The target is a bacterial four helix bundle protein: MSSEFNRCDLRDRTTAFAIQVVHLYGSLPIKDRYDIQVAGKQIIRSGTSVAANYRKASRARSKADFISKIDICTQEADETLLWLEVLSKGCKLDLKEIKPLKQEANELIAIFVTMSKKSKD

The starting design is a 93-residue minibinder: MDKKIAIIELAEALLEAMRYLDFLKTVLQAYSELSDDMGDDYWEEFKNGGGNDSAKKSYKEFKKSHKRYAKEYQRVSRKIRRIARILIAILSS

Co-folded model of the target and the binder:
Amino acid sequence: MSSEFNRCDLRDRTTAFAIQVVHLYGSLPIKDRYDIQVAGKQIIRSGTSVAANYRKASRARSKADFISKIDICTQEADETLLWLEVLSKGCKLDLKEIKPLKQEANELIAIFVTMSKKSKD
Amino acid sequence: MDKKIAIIELAEALLEAMRYLDFLKTVLQAYSELSDDMGDDYWEEFKNGGGNDSAKKSYKEFKKSHKRYAKEYQRVSRKIRRIARILIAILSS
Repeated sequence: MSSEFNRCDLRDRTTAFAIQVVHLYGSLPIKDRYDIQVAGKQIIRSGTSVAANYRKASRARSKADFISKIDICTQEADETLLWLEVLSKGCKLDLKEIKPLKQEANELIAIFVTMSKKSKD
Repeated sequence: MDKKIAIIELAEALLEAMRYLDFLKTVLQAYSELSDDMGDDYWEEFKNGGGNDSAKKSYKEFKKSHKRYAKEYQRVSRKIRRIARILIAILSS
């Protein structure tokens, strides 16, 4: 199991996830690759938005606001998965950062879905 | 013809440098926005690991990468200005 995305504090986990997405973006071979440039712009937005919206959820002033922000975290993490697939399979990039980020995004989605469901109860 | 070739090559170098500057700007904006969104108190806690080594490692890499990209941004900005001045000099002669 990778220790890079520690499970003990979701605030720290989402922040680490965002940082790793920024690192992935910085490593992209963008020269003369418009497809990578487009996908890169999308993934940096979606990946950092997971952390930003989780912070908003942690500061939510109502149950409805909390659920709304957690659902956004889910959407942004899922969009990040999409762009990771586009980079790896569409742009044919073999970057070591992609597989761990896919794993973490899936784990975060599962957590967010559970949080949203429990809050609705 | 030599002048025309030099202008074309410099223009191509300028466009390349401008595209790369946009890439660097995007990265630096992400660092700034993430830092602002989390706040100073959180970053101090995150920096200290909050009881885990993974968070501390991520913070160190964040700082290292940010410094590297900020330096590169300055270098590319100077390159763009230099190319532009040479082009103006050629076209003004």

The site runs along the target's helices, where Ala18, Ile19, Val22, Tyr25 and Ile44 offer a largely nonpolar surface, bordered by charged residues such as Arg11, Asp12, Lys41 and Arg55. All structures and binding effects here are computed rather than measured. Each mutant is made from the current lead, initially the starting design, and residues below are the binder's unless assigned to the target.

Problem: Is the Leu34Phe mutant predicted to bind more tightly than the current lead?

Solution: No, predicted binding is weaker. Leu34, in helix 1, rests against target Ala18, while the mutant cannot be placed reliably. A rigid ring may be too bulky here.

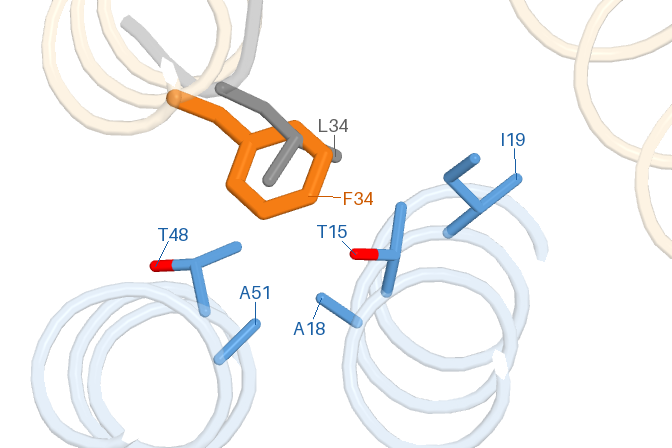
Leu34Phe is shown with the old side chain gray, the new one orange, and target residues including Ala18, Ile19 and Ala51 blue. Only one of the repeated predictions is pictured each time, with dashes for its possible hydrogen bonds; a bond that most other predictions lack is treated as absent in the text.

Problem: Would the Glu33Pro mutant lose grip in the model?

Solution: Yes, its modelled grip loosens greatly. Glu33 has no lasting target contact, yet the binder's placement becomes uncertain. Proline lacks a backbone amide hydrogen and probably distorts helix 1 beside Leu34.

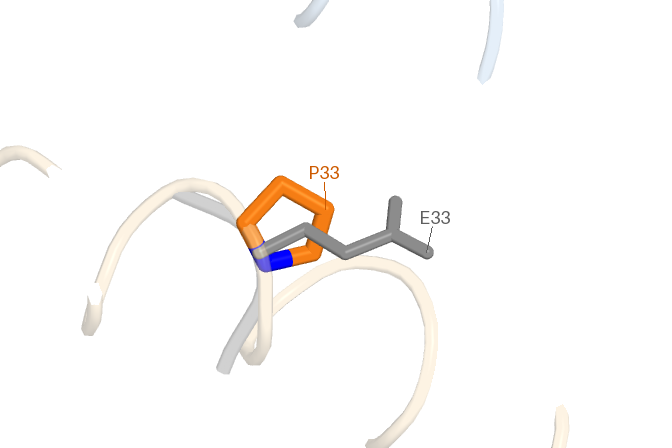
Glu33Pro is shown with no target residue close enough to draw.

Problem: Would Arg19Gly, Thr26Ile, Phe46Arg and Ala55Leu disrupt predicted binding?

Solution: Yes, predicted binding is severely disrupted. In the current lead, Arg19 pairs with target Asp32, Thr26 hydrogen-bonds to target Lys41, Phe46 covers target Asp12, Thr15 and Ile19, and Ala55 meets target Asp12. The mutant has no dependable bound arrangement, and the edits' effects cannot be separated.

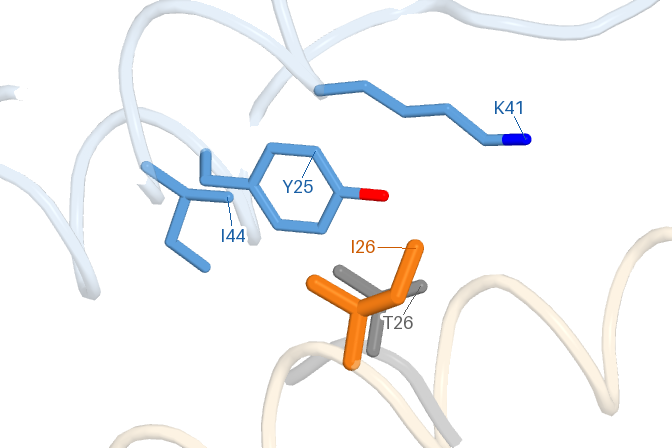
Thr26Ile appears with target Tyr25, Lys41 and Ile44.

Problem: Do Phe23Val, Ala30Glu, Ser58Pro and Phe62Tyr reduce computed affinity?

Solution: Yes, computed affinity falls. Phe23 lies against target Tyr25, Gly26 and Ile30, Ala30 against target Ile44, and Phe62 against target Ile19, while Ser58 only grazes the surface. The new contacts are uncertain, but a lost ring, a charge beside nonpolar surface or proline in helix 3 could each contribute.

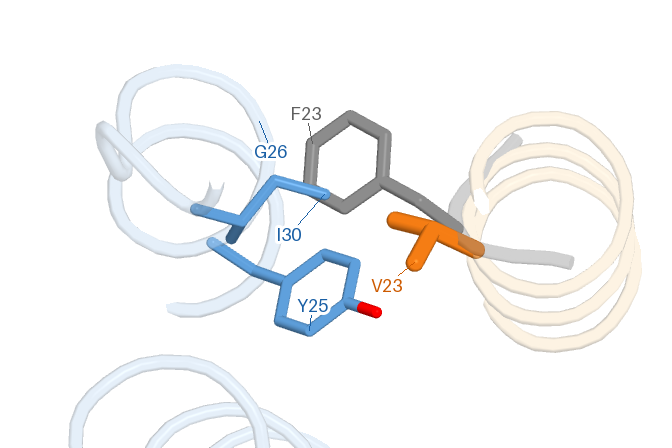
Phe23Val, overlaid on the earlier design's pose, appears with target Tyr25, Gly26 and Ile30.

Problem: If only predicted improvements merit the budget, does Met38Arg qualify?

Solution: It doesn't; predicted binding goes down. Met38 nestles against target Ala51 and Arg55, with a backbone hydrogen bond to the latter. The mutant's position is unresolved, though repulsion between the arginines is plausible.

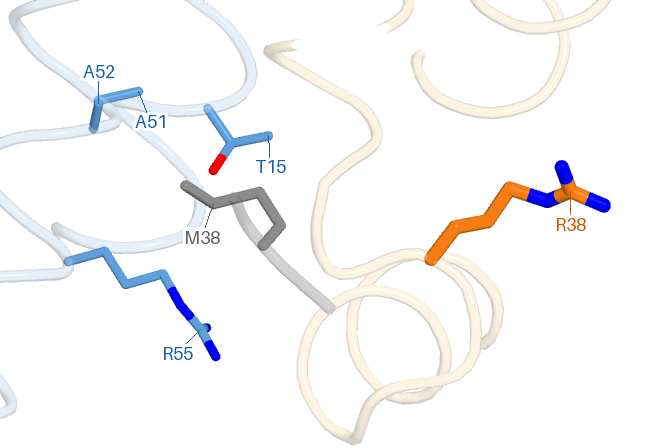
Met38Arg, overlaid on the earlier design's pose, appears with target Thr15, Ala51, Ala52 and Arg55.

Problem: Should the mutant with Asp22Glu, Ala30Val, Phe46His and Glu61Asp be expected to bind worse than the current lead?

Solution: Yes, it is expected to bind far worse. Asp22 forms a salt bridge with target Lys41, and Glu61 a backbone hydrogen bond with target His23. Both acids change reach, valine adds bulk near target Ile44, and histidine adds polarity near target Ile19. Without a trustworthy complex, the cause stays open.

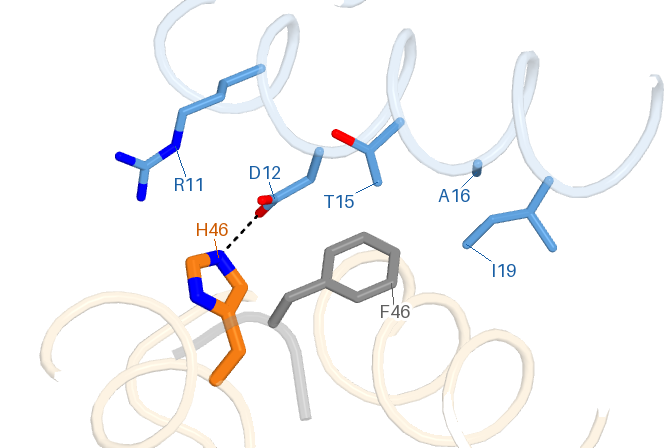
Phe46His appears with target Asp12, Thr15, Ala16 and Ile19.

Problem: Does the Leu34Val mutant bind more tightly in the model?

Solution: No, modelled binding is far weaker, with no settled placement. Valine is shorter and less suited to helices, so it may reproduce leucine's fit against target Ala18 poorly.

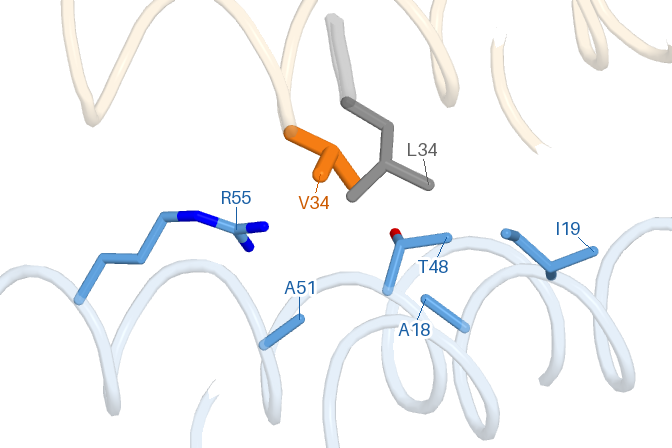
Leu34Val appears with target Ala18, Thr48, Ala51 and Arg55.

Problem: Would Thr26Trp, Met38Asp, Gly50Asn and Phe62Ile loosen the predicted grip?

Solution: Yes, the predicted grip loosens sharply. Tryptophan may crowd Thr26's place against target Tyr25 and Ile44, aspartate removes the methionine that meets target Ala51, and isoleucine replaces the ring on target Ile19. Loop residue Gly50 merely brushes target Asp12. No reliable structure emerges to distinguish these possibilities.

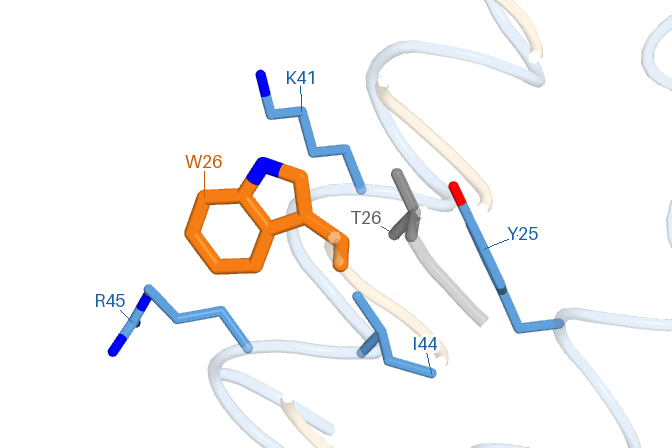
Thr26Trp appears with target Tyr25, Lys41, Ile44 and Arg45.

Problem: Would Val27Gly disrupt computed binding?

Solution: No, it enhances computed binding, and this mutant becomes the current lead. Val27 presses on target Tyr25, which glycine hardly reaches. Nearby Phe23 leaves target Gly26 but gains a backbone hydrogen bond with target Tyr25 and packing against target Leu28 and Gln37. Removing the side chain may let helix 1 settle more favorably.

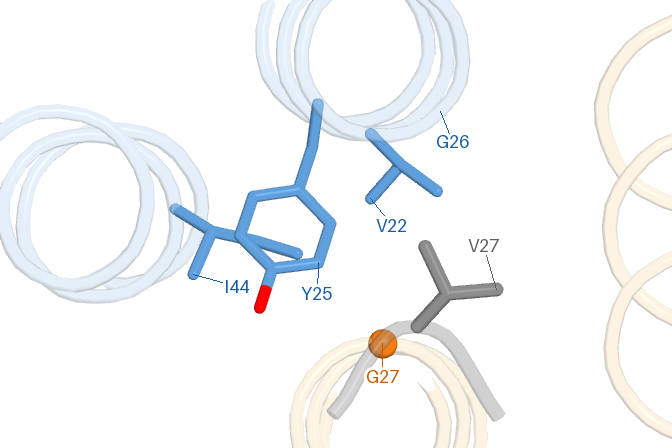
Val27Gly appears with target Val22, Tyr25, Gly26 and Ile44.

Problem: Do Arg19Lys, Phe23Arg and Ser65Pro reduce predicted affinity?

Solution: Yes, predicted affinity drops steeply, and no clear binding mode remains. Arg19 only skims target Gln37, but Phe23 is extensively packed and Ser65 hydrogen-bonds to target His23. Trading the ring for a charge and putting proline in helix 3 are both plausible costs.

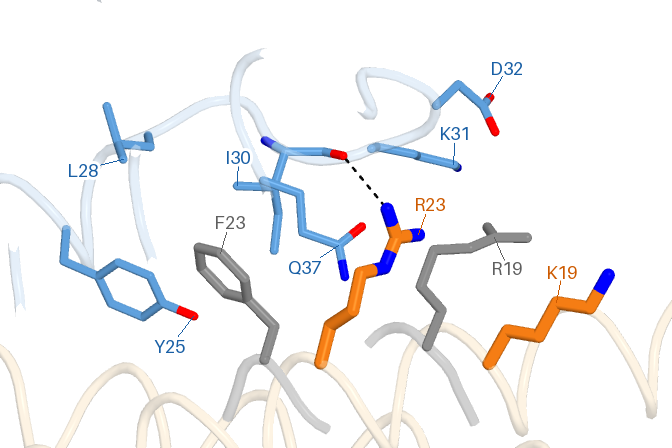
Phe23Arg and Arg19Lys appear with target Tyr25, Leu28, Ile30, Asp32 and Gln37.

Problem: Does the mutant with Gly27Asn, Tyr42Glu and Asn52Met qualify as a predicted improvement?

Solution: It doesn't; predicted binding falls a long way. Glu42, in helix 2, gains a salt bridge with target Arg11 but forfeits tyrosine's hydrogen bonds to target Asp12, Thr15 and the Arg11 backbone. Asn27 leans on target Tyr25, and Phe23 loses the contacts it gained with glycine. Met52's new packing against target Asp9, Asp12 and Arg13 apparently cannot compensate.

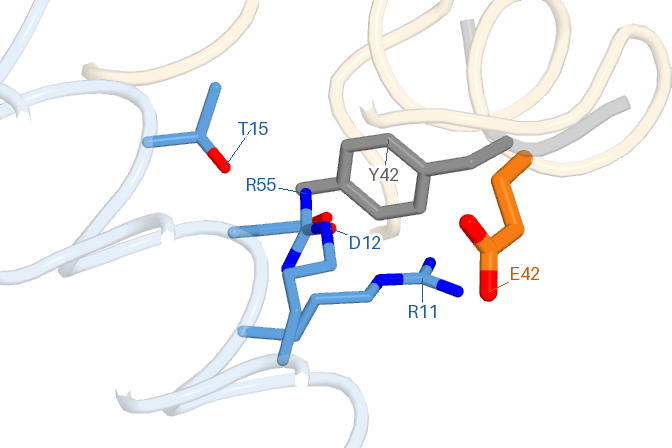
Tyr42Glu appears with target Arg11, Asp12, Thr15 and Arg55.

Problem: Should Glu16Asn, Ser58Leu, Glu61Lys and Ser65Tyr make modelled binding worse?

Solution: No, modelled binding is better, and all four edits enter the current lead. Leu58 keeps serine's contact with target Ala16 and also reaches target Ile19. Tyr65 exchanges a hydrogen bond with target His23 for packing against target Val22. Lys61 loses glutamate's contact with target His23, while position 16 stays marginal. Greater nonpolar coverage by helix 3 may explain the gain, though no edit is isolated.

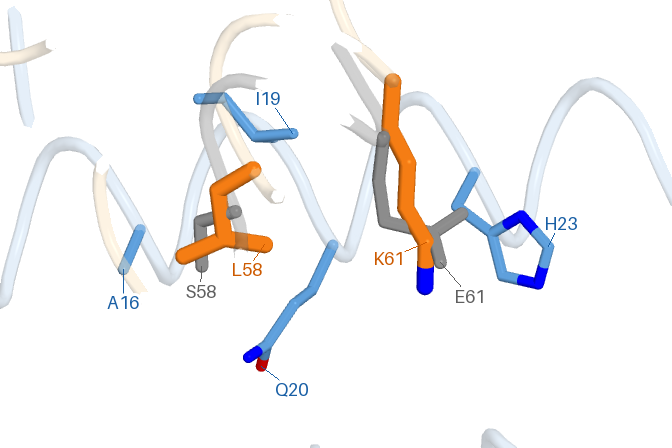
Ser58Leu and Glu61Lys appear with target Ala16, Ile19, Gln20 and His23.

Problem: Is the Lys71Arg mutant expected to bind more tightly?

Solution: No, expected binding is essentially unchanged, so the edit is left behind. Neither side chain steadily engages the target. Elsewhere, Lys61 picks up target His23 while Tyr65 releases target Val22.

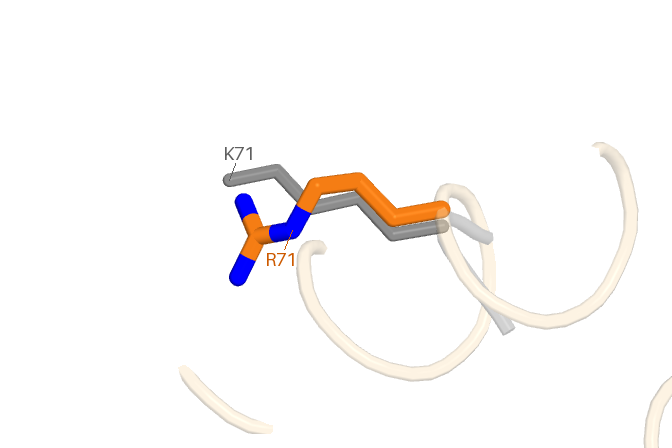
Lys71Arg is shown with no target residue near enough to include.

Problem: Would the Phe23Trp mutant be predicted to lose grip?

Solution: Yes, its predicted grip loosens. Tryptophan retains phenylalanine's contacts and adds target Leu28, Gly40 and Lys41, while Thr26 and Tyr31 also gain contacts. However, Phe46 loses target Ile19 and Tyr65 loses target Val22. The larger ring may shift the binder at the expense of packing elsewhere.

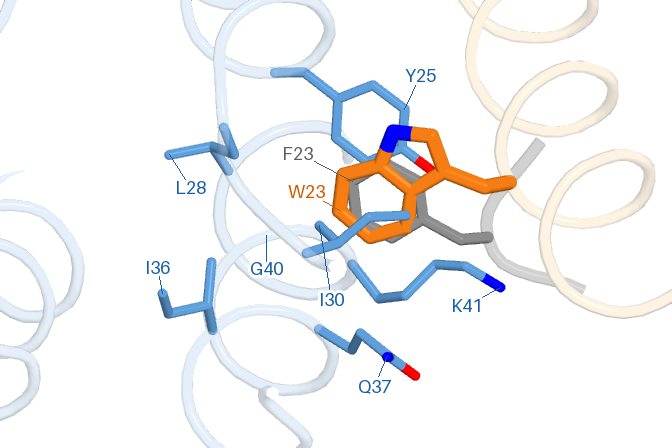
Phe23Trp appears with target Tyr25, Leu28, Ile30, Gln37, Gly40 and Lys41.

Problem: Would Glu12Arg, Tyr20Leu and Tyr69Phe disrupt modelled binding?

Solution: No, they enhance modelled binding and join the current lead. Position 12 has no steady contact either way, Leu20 only grazes the target Ile30 that tyrosine rests against, and Phe69 preserves packing with target Tyr25 and Gly26. These contacts do not explain the gain.

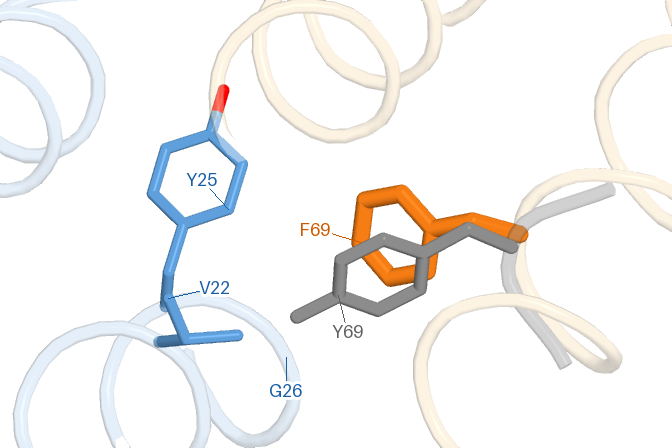
Tyr69Phe appears with target Val22, Tyr25 and Gly26.

Problem: Do Ser54Arg, Phe62Ile and Lys64Arg reduce computed affinity?

Solution: Yes, computed affinity is greatly reduced. Phe62 spans target Ile19 and Val22, whereas isoleucine scarcely reaches the latter. Trp43 also loses target Thr15, and Phe46 loses target Asp12. Since Arg54 only brushes target Asp12 and position 64 stays unengaged, the missing ring is the likeliest cause, though it is not tested alone.

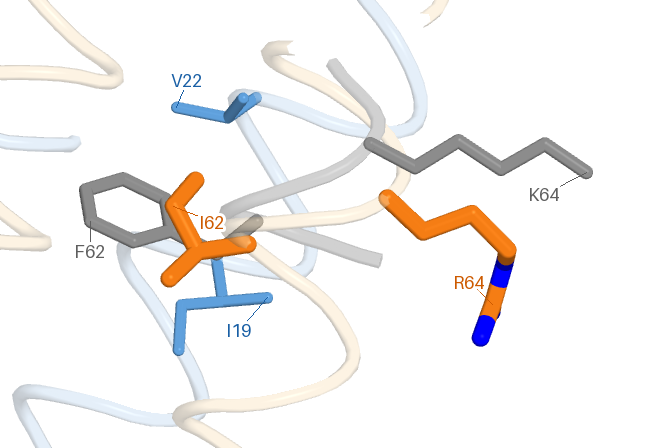
Phe62Ile and Lys64Arg appear with target Ile19 and Val22.

Problem: On a budget reserved for predicted gains, do Arg19Lys, Leu34Val and Met38Glu qualify?

Solution: They don't; predicted binding goes far down. Lys19 gives up arginine's packing against target Tyr34. Val34 still meets target Ala18 and adds target Thr48 and Arg55, although this edit fares badly alone. Glu38 trades methionine's contacts for salt bridges with target Arg11 and Arg59, while Glu45 loses target Arg11 and Asp37 loses target Arg55. The new charge pairs may displace existing interactions.

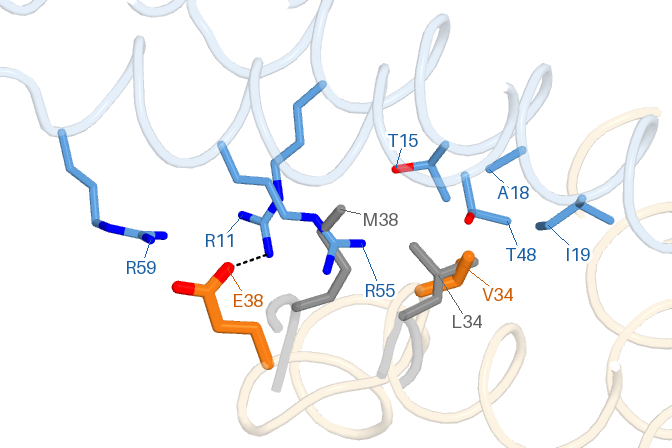
Leu34Val and Met38Glu appear with target Arg11, Ala18, Thr48, Arg55 and Arg59.

The best design, predicted to bind far better than the start and with a confidently modelled interface, carries Glu12Arg, Glu16Asn, Tyr20Leu, Val27Gly, Ser58Leu, Glu61Lys, Ser65Tyr and Tyr69Phe: MDKKIAIIELARALLNAMRLLDFLKTGLQAYSELSDDMGDDYWEEFKNGGGNDSAKKLYKKFKKYHKRFAKEYQRVSRKIRRIARILIAILSS

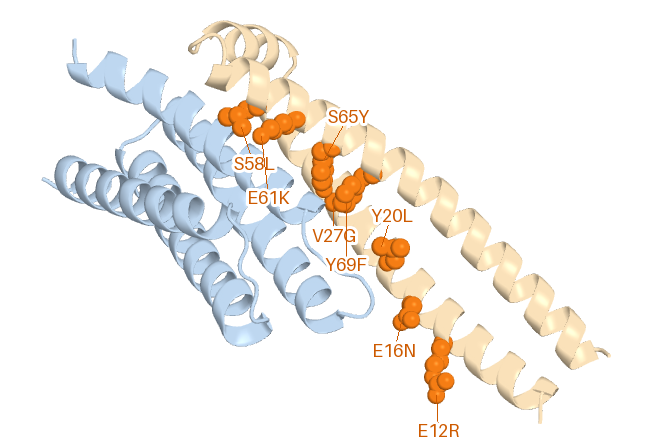
The final complex shows the target in pale blue and the binder in pale orange, with side chains that differ from the start as orange spheres.

For this target, the predictions favor closely fitted nonpolar packing with polar contacts around it. In helix 1, that means phenylalanine at 23 against target Tyr25, glycine at 27 to leave room, leucine at 34 against target Ala18, and methionine at 38 against target Ala51 and Arg55. Trp43, Phe46, Leu58 and Phe62 surround target Ile19, while Tyr65 and Phe69 cover target Tyr25 and Gly26, though none of these is tested singly. The favored design also keeps Tyr42's hydrogen bonds to target Asp12 and Thr15, and salt bridges from Asp22 to target Lys41 and from Glu45 to target Arg11.

The predictions disfavor proline within helices, charge at 38, valine or phenylalanine at 34, and combinations that replace the aromatics at 42, 46 or 62. They also disfavor tryptophan at 23, where extra local contact comes with lost packing elsewhere.